# Editing a minibinder against a Bacteroidota NADH-quinone oxidoreductase

The starting design was a 66-residue minibinder with three helices, set against NADH-quinone oxidoreductase from Bacteroidota. All structures and binding outcomes here were computed, and none was measured in an experiment.

Target sequence: MTNDVLKIKLAELLPAATFEEGTEWITIQLSPQDFSTSMQLLYRDDLLSMNYLFCLTCVDWKTHLTMVYHLTSTTHRCPLVIKVKLENTKPEIETVSHFWKTAIFHEREVYEMFGVNFLNHPDLRLLILPDGWEGKNPMRKDFEDPVNMIKL

Starting design: SEFEEIRAWLEQAIREVAEAQGTSPEAVIRYYLRLERKVYPKADDPEKEEVALDIDVLEELLEELQ

Predicted starting complex, target first:
Amino acid sequence: MTNDVLKIKLAELLPAATFEEGTEWITIQLSPQDFSTSMQLLYRDDLLSMNYLFCLTCVDWKTHLTMVYHLTSTTHRCPLVIKVKLENTKPEIETVSHFWKTAIFHEREVYEMFGVNFLNHPDLRLLILPDGWEGKNPMRKDFEDPVNMIKL
Amino acid sequence: SEFEEIRAWLEQAIREVAEAQGTSPEAVIRYYLRLERKVYPKADDPEKEEVALDIDVLEELLEELQ
């Protein structure tokens, strides 16, 4: 599958999606409201067949958070990037762990580091951080000393 | 191979994340490697096999940057 074919199919399947210009991989923005339905369609559609989630991350821009999902198909091998902007205050988004099971752990990491609430997650709790760190979110830019806390 | 293709995808995704976060690809690799190593003993099959593959890919990417 080529980027041109992927883009045509995405425009048909996800009419509310916004395409980013100038990206190597097809990149779309979805609203939080359209996200759950769109991700289900991407997983279940026989042509798109996005069955491999190879990166799940969160970026703090100070004014908002961006969730970033990297998908592909083990059959057609064409990557797709999904971005969702979340508000800083009470950020929430639907879990994708029902389709991509490894998301269980990656969503727990984003939850503890950024405070994103993954709705309908089967076991949303701290993964790496010590007990009592709930809500501290040390990768947020409003954390007291986030650079020193997160240095690898 | 499947490994080489996954490696190319992860490398490109890591570079995009590093640029977005204002950090280096090496720092992103080290962070995810630390995360995946903590996840591995908690994961059950088949997810555990995916985690093991991610660790192998991240280790190779890190070696190439050094």
């Amino acid at each position: 599958m080529t980027n041109d074919v992927l883009k045509i199919k995405l425009a048909e399947l996800l009419p509310a999606a916004t395409f980013e210009e100038g990206t190597e991989w097809i990149t779309i923005q979805l609203s939080p409201q359209d996200f759950s339905t769109s991700m289900q369609l991407l997983y279940r559609d026989d042509l798109l067949s996005m069955n491999y989630l190879f990166c799940l991350t969160c970026v703090d821009w100070k004014t908002h958070l961006t969730m970033v999902y990297h998908l592909t198909s083990t059959t057609h091998r064409c990557p797709l990037v999904i971005k969702v902007k979340l508000e800083n205050t009470k950020p929430e988004i639907e879990t994708v762990s029902h389709f991509w099971k490894t998301a269980i752990f990656h969503e727990r990491e984003v939850y503890e580091m950024f405070g994103v609430n993954f709705l309908n997650h089967p076991d949303l709790r701290l993964l790496i951080l010590p007990d009592g760190w709930e809500g501290k979110n040390p990768m947020r830019k409003d954390f007291e000393d986030p650079v020193n806390m997160i240095k690898l | 191979s499947e490994f080489e293709e996954i490696r190319a995808w992860l490398e490109q995704a890591i570079r995009e994340v590093a640029e977005a976060q204002g950090t280096s690809p090496e720092a992103v690799i080290r962070y995810y490697l630390r995360l995946e190593r903590k996840v591995y003993p908690k994961a059950d099959d088949p997810e555990k096999e995916e985690v093991a593959l991610d660790i192998d890919v991240l280790e190779e990417l890190l070696e190439e940057l050094q």

Helix 1 lay along the target's strands, with binder W9 among target W25, Y52, F54, T72, R77 and P79. Helix 2 reached the target's helical residues F105, H106 and E109 and its loop residues L127 and I128. Helix 3 met target K101 and T102. Each mutant was compared with the baseline, the best design up to that point.

## R to W at position 30

The calculation disfavored R to W at position 30, in helix 2. Neither side chain kept a steady contact with the target, so the contacts did not explain the result. The starting design remained the baseline.

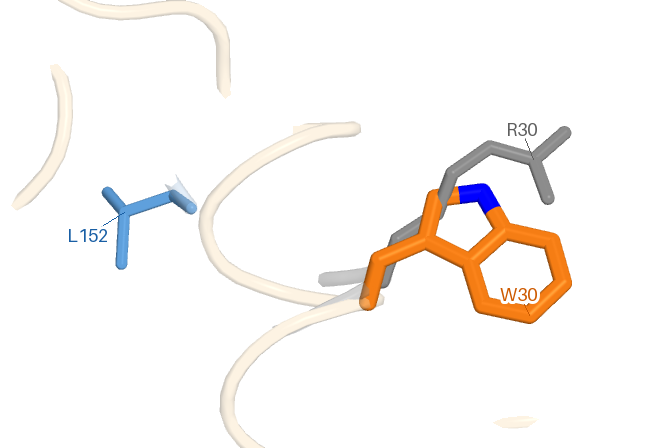
R to W at position 30 near target L152, with the old side chain in gray, the new one in orange and target residues in blue. Here and below, any dashes link polar atoms that lie close in one sampled model; the text follows the consensus of the predictions, so the two can differ.

## A to P at position 13

A to P at position 13 was strongly disfavored and was dropped. The alanine, in helix 1, had rested against target C55 and H70, whereas the mutant could not be placed on the target with confidence. Proline lacks the backbone NH needed for helical hydrogen bonding and probably distorted the helix.

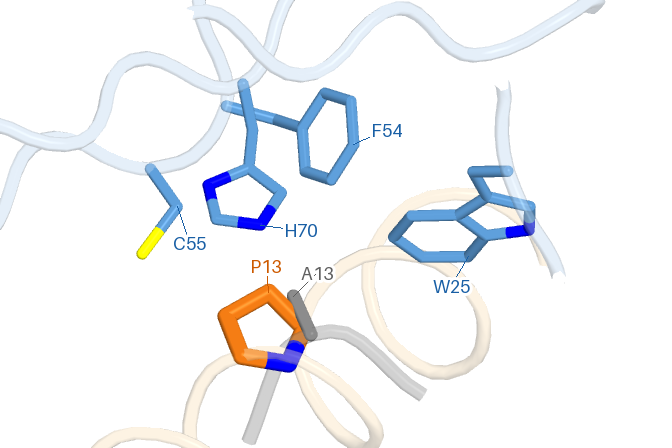
A to P at position 13, with target W25, F54, C55 and H70.

## A to I at position 43

A to I at position 43 was favored by the calculation and became the baseline. In the loop after helix 2, alanine had only grazed target F105, while isoleucine lay against both T102 and F105. The larger nonpolar group plausibly covered surface that a methyl could not reach. The gain came although binder Y31, L35 and E50 lost contact with target M139, I128 and T102, respectively.

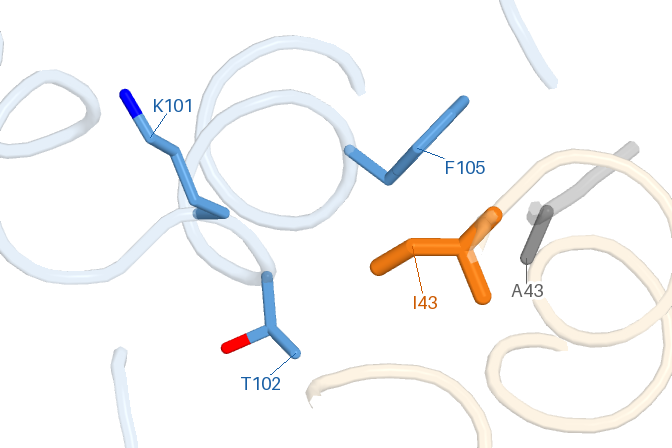
A to I at position 43, with target K101, T102 and F105.

## E to Q at position 50

The calculation favored E to Q at position 50, in helix 3, and the edit was carried forward. Both residues leaned on target Y52, so no new contact accounted for the difference. Glutamine has nearly the shape of glutamate without its charge, which suggests that a carboxylate was unwelcome beside this ring.

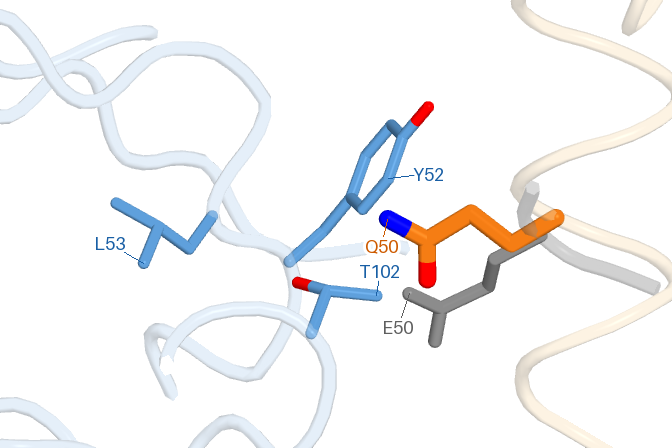
E to Q at position 50, with target Y52, L53 and T102.

## Y to W at position 31

Y to W at position 31 made no appreciable difference to the calculation, and tyrosine stayed. Both of these helix 2 residues hydrogen-bonded to target E109 and pressed against E109, M113 and M139. Tryptophan lost the contact with target L152, and binder Y32 lost its hydrogen bond to target T57. The larger ring apparently did much the same job.

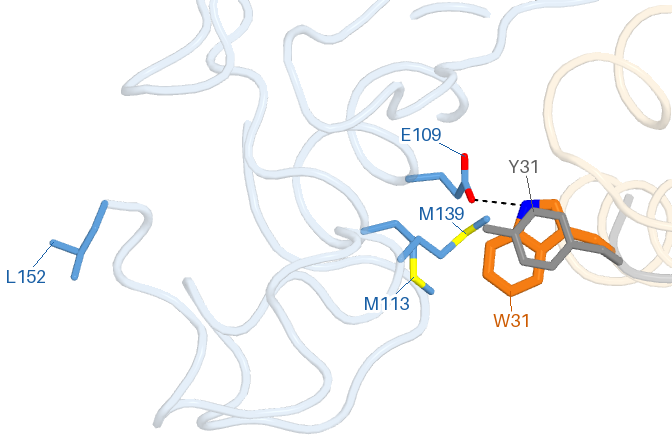
Y to W at position 31, with target E109, M113, M139 and L152.

## E to S at position 16, K to I at position 38 and V to I at position 39

Together, E to S at position 16, K to I at position 38 and V to I at position 39 were favored, and all three entered the baseline. In helix 1, serine gave up the glutamate's hydrogen bond to target H70. In helix 2, I38 added target L127 to the lysine's contact with I128, and I39 added target H106 to the valine's contact with F105. Wider nonpolar coverage is a reasonable explanation, but no edit was tested alone, so none could be credited individually.

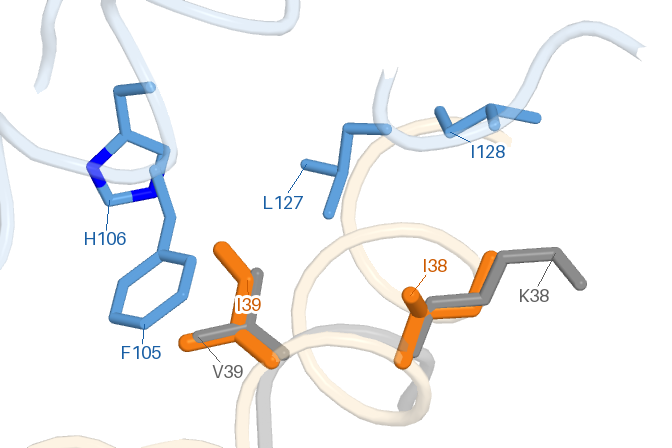
V to I at position 39 and K to I at position 38, with target F105, H106, L127 and I128.

## A to I at position 20

A to I at position 20, in helix 1, was disfavored and set aside. Isoleucine met the same target residues as alanine, V59 and W61, and gained no new partner. Its branching close to the backbone may have fitted poorly, though the contacts did not show why.

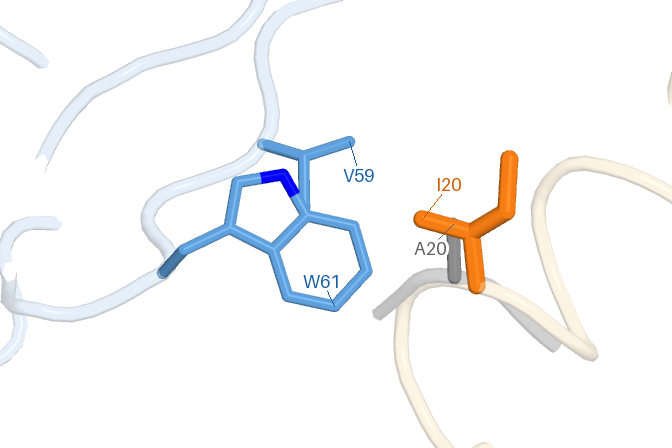
A to I at position 20, with target V59 and W61.

## A to R at position 13

The calculation strongly disfavored A to R at position 13, so alanine was retained. It had been tucked against target F54, C55 and H70, and with arginine no reliable arrangement of the complex emerged. Arginine suits helices well, so the likely problem was a long, charged side chain in a space fitted to a methyl group.

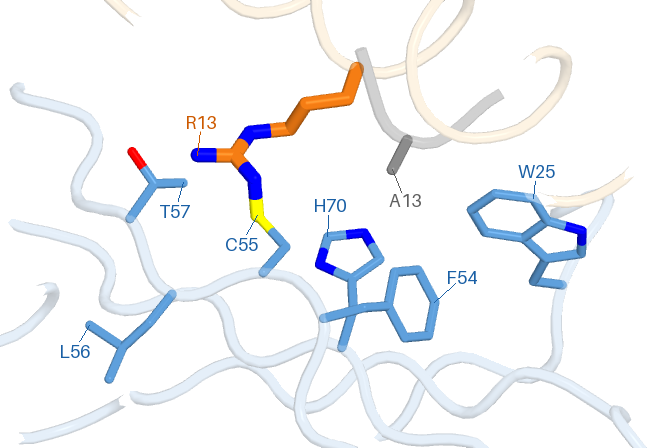
A to R at position 13, with target W25, F54, C55, L56, T57 and H70.

## Q to R at position 50

The calculation was indifferent to Q to R at position 50, and the baseline kept glutamine. Arginine preserved the contact with target Y52 and added a hydrogen bond to the backbone of target L53, without predicted benefit. That neutral and positive residues fared alike supported the idea that the earlier gain came from removing negative charge.

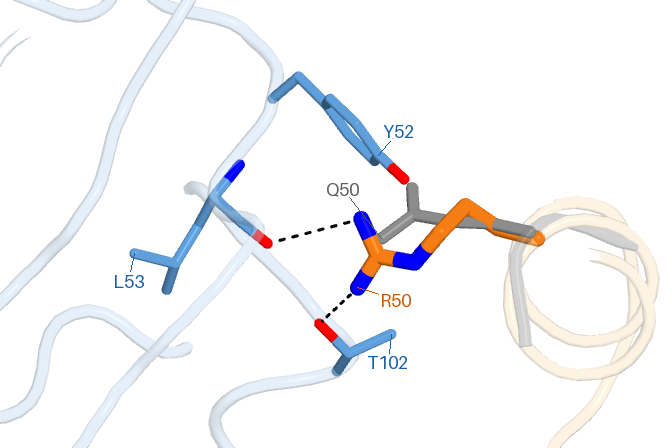
Q to R at position 50, with target Y52, L53 and T102.

## I to S at position 39

I to S at position 39 was disfavored by the calculation and was not kept. Serine still touched target F105 but no longer reached H106, and a small polar group probably covered these rings less well. Elsewhere, binder Y31 and L35 came away from target M139 and I128. Binder Y32 switched its hydrogen bond from target T57 to the L56 backbone, and binder Q21 gained bonds to target T57 and the C58 backbone, which evidently did not compensate.

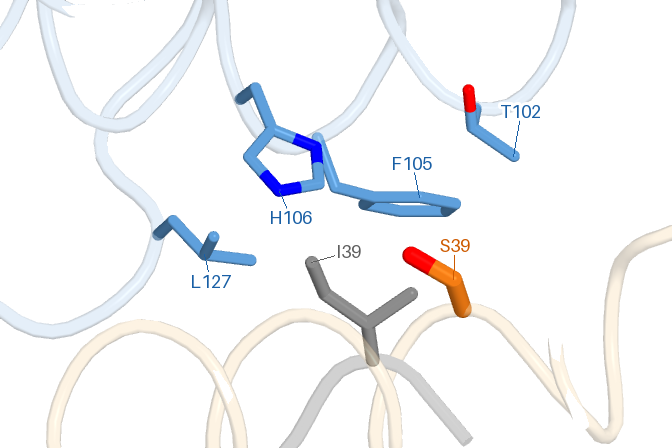
I to S at position 39, with target T102, F105, H106 and L127.

## R to A at position 34

R to A at position 34, in helix 2, was neither favored nor disfavored, and arginine remained. It had only brushed target I128, and alanine had no lasting contact, so the position appeared peripheral. Binder Y32 and L35 also lost their links to target T57 and I128 without evident cost.

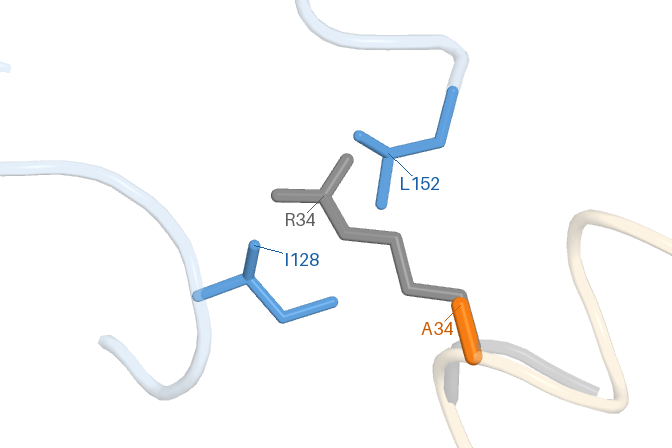
R to A at position 34, with target I128 and L152.

## L to Q at position 35

L to Q at position 35 was heavily disfavored and was discarded. Leucine, in helix 2, had nestled against target H106, E109 and I128. Glutamine hydrogen-bonded to H106 and E109 but kept close packing only with E109. Binder Y32, K42 and E47 also lost contacts with target T57, L127 and T102, while binder Q21 gained a bond to the target's C58 backbone. An amide must shed water to enter an interface, and its new bonds probably could not repay that cost and the lost nonpolar fit.

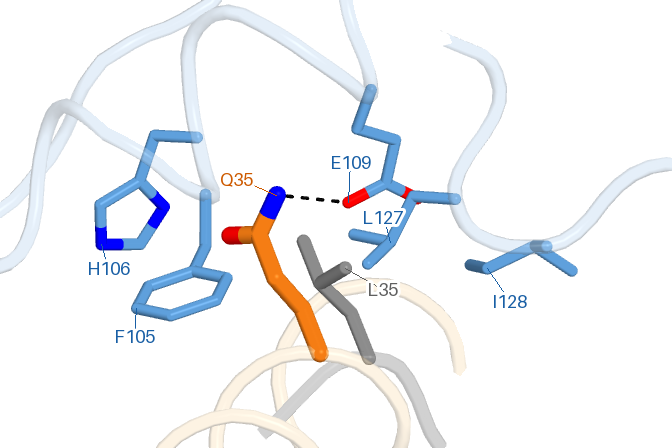
L to Q at position 35, with target F105, H106, E109, L127 and I128.

## E to Q at position 2, L to F at position 10 and V to I at position 51

The combination of E to Q at position 2, L to F at position 10 and V to I at position 51 came out level with the baseline and was not adopted. In helix 1, Q2 came just within reach of target R77, and F10 lay on target F54 as leucine had. In helix 3, I51 firmed up a marginal contact with target T102. Binder Q50 gained a bond to the target's L53 backbone, while binder A13 lost touch with target F54. Small gains and losses may have canceled.

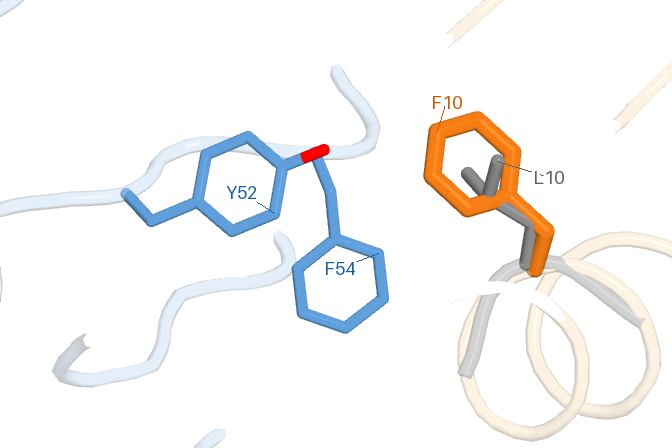
L to F at position 10, with target Y52 and F54.

## K to Y at position 42

The calculation weighed heavily against K to Y at position 42, in helix 2, and lysine stayed. Lysine had spanned target F105 and L127, but tyrosine touched only F105. Binder I43 lost target F105, and binder L35 lost target I128. Binder Y32 moved from target T57 to H106 and the L56 backbone, and binder Q21 bonded to the target's C58 backbone. The rigid ring may have displaced its neighbors where a flexible chain had fitted.

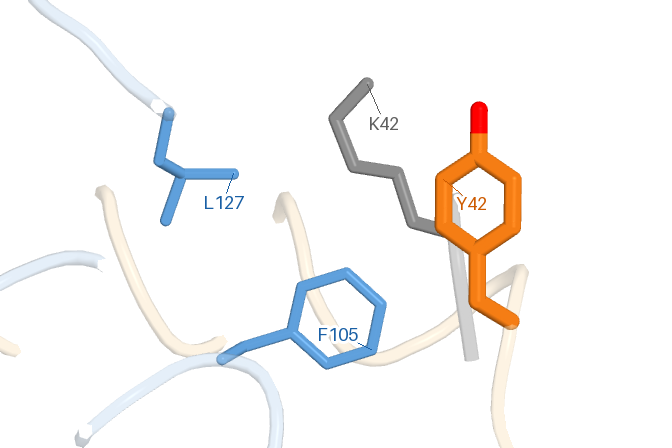
K to Y at position 42, with target F105 and L127.

## E to Q at position 36

E to Q at position 36 left the calculation's verdict about the same and was not carried forward. Either helix 2 residue hydrogen-bonded to target H106, suggesting that this contact did not need a charge. Binder Q50 gained a bond to target Y52, while binder Y32 and L35 let go of target T57 and I128.

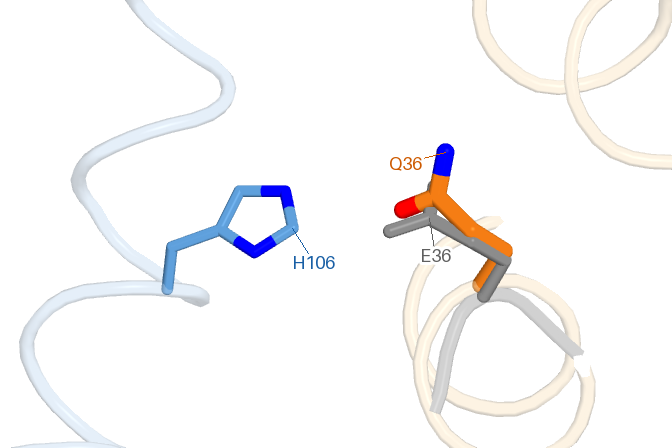
E to Q at position 36, with target H106.

## V to T at position 51

The calculation showed no preference for V to T at position 51, so valine was kept. The two similarly shaped side chains only skimmed target T102, probably too lightly for the hydroxyl to matter.

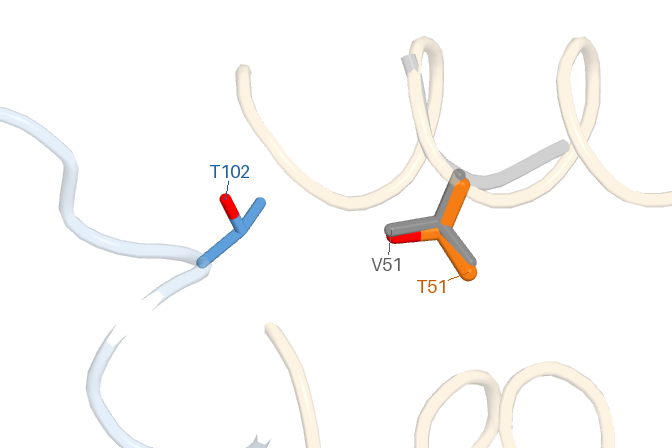
V to T at position 51, with target T102.

## Y to R at position 31

Y to R at position 31 was favored and became the new baseline. Arginine lost the tyrosine's contact with target L152 but still lay along E109 and M139, and it replaced the hydrogen bond to E109 with a salt bridge. Since tryptophan had brought no gain, charge pairing is a likelier explanation than size.

Other contacts shifted too. Binder Q21 bonded to target T57 and the C58 backbone, binder Y32 left target T57 for H106, and binder L35 and I38 lost target I128 and L127, respectively.

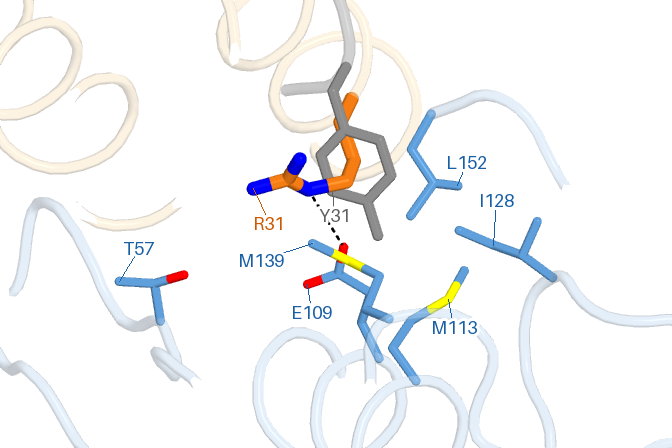
Y to R at position 31, with target T57, E109, M113, I128, M139 and L152.

## A to E at position 20

A to E at position 20 was neutral in the calculation, and alanine remained. Glutamate kept the contacts with target V59 and W61 and added a salt bridge to target K83, while binder A13 lost target C55. The position evidently had room for a longer residue, so isoleucine's difficulty may have been shape or polarity more than size.

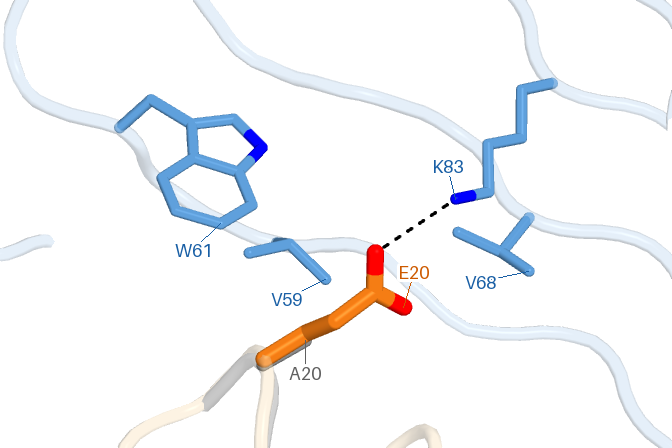
A to E at position 20, with target V59, W61, V68 and K83.

## The resulting design

The best design overall was the mutant that introduced R31, which also carried S16, I38, I39, I43 and Q50. The calculation strongly favored it over the start, and its interface was predicted with confidence.

Final design: SEFEEIRAWLEQAIRSVAEAQGTSPEAVIRRYLRLERIIYPKIDDPEKEQVALDIDVLEELLEELQ

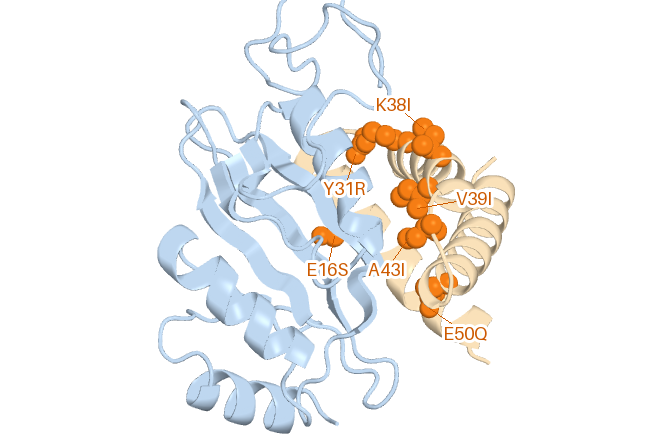
The whole final complex, with the target in pale blue, the binder in pale orange and side chains that differ from the start as orange spheres.

## What the predictions favored against this target

On the target's strands, the modelled interface rested on binder W9, which was never varied, and on a snug alanine at position 13 against target F54, C55 and H70. Around target T102, F105 and H106, the predictions favored aliphatic side chains: leucine at binder position 35 and isoleucine at 39 and 43. Isoleucine at 38, against target I128, was favored only as part of a group. Lysine suited position 42, arginine at 31 complemented target E109, and glutamine or arginine served at 50, beside target Y52.

The predictions argued against proline or arginine at binder position 13, glutamine at 35, serine at 39, tyrosine at 42, isoleucine at 20, tryptophan at 30 and glutamate at 50. An added hydrogen bond or salt bridge did not by itself improve predicted binding, and trading nonpolar packing for hydrogen bonds was disfavored.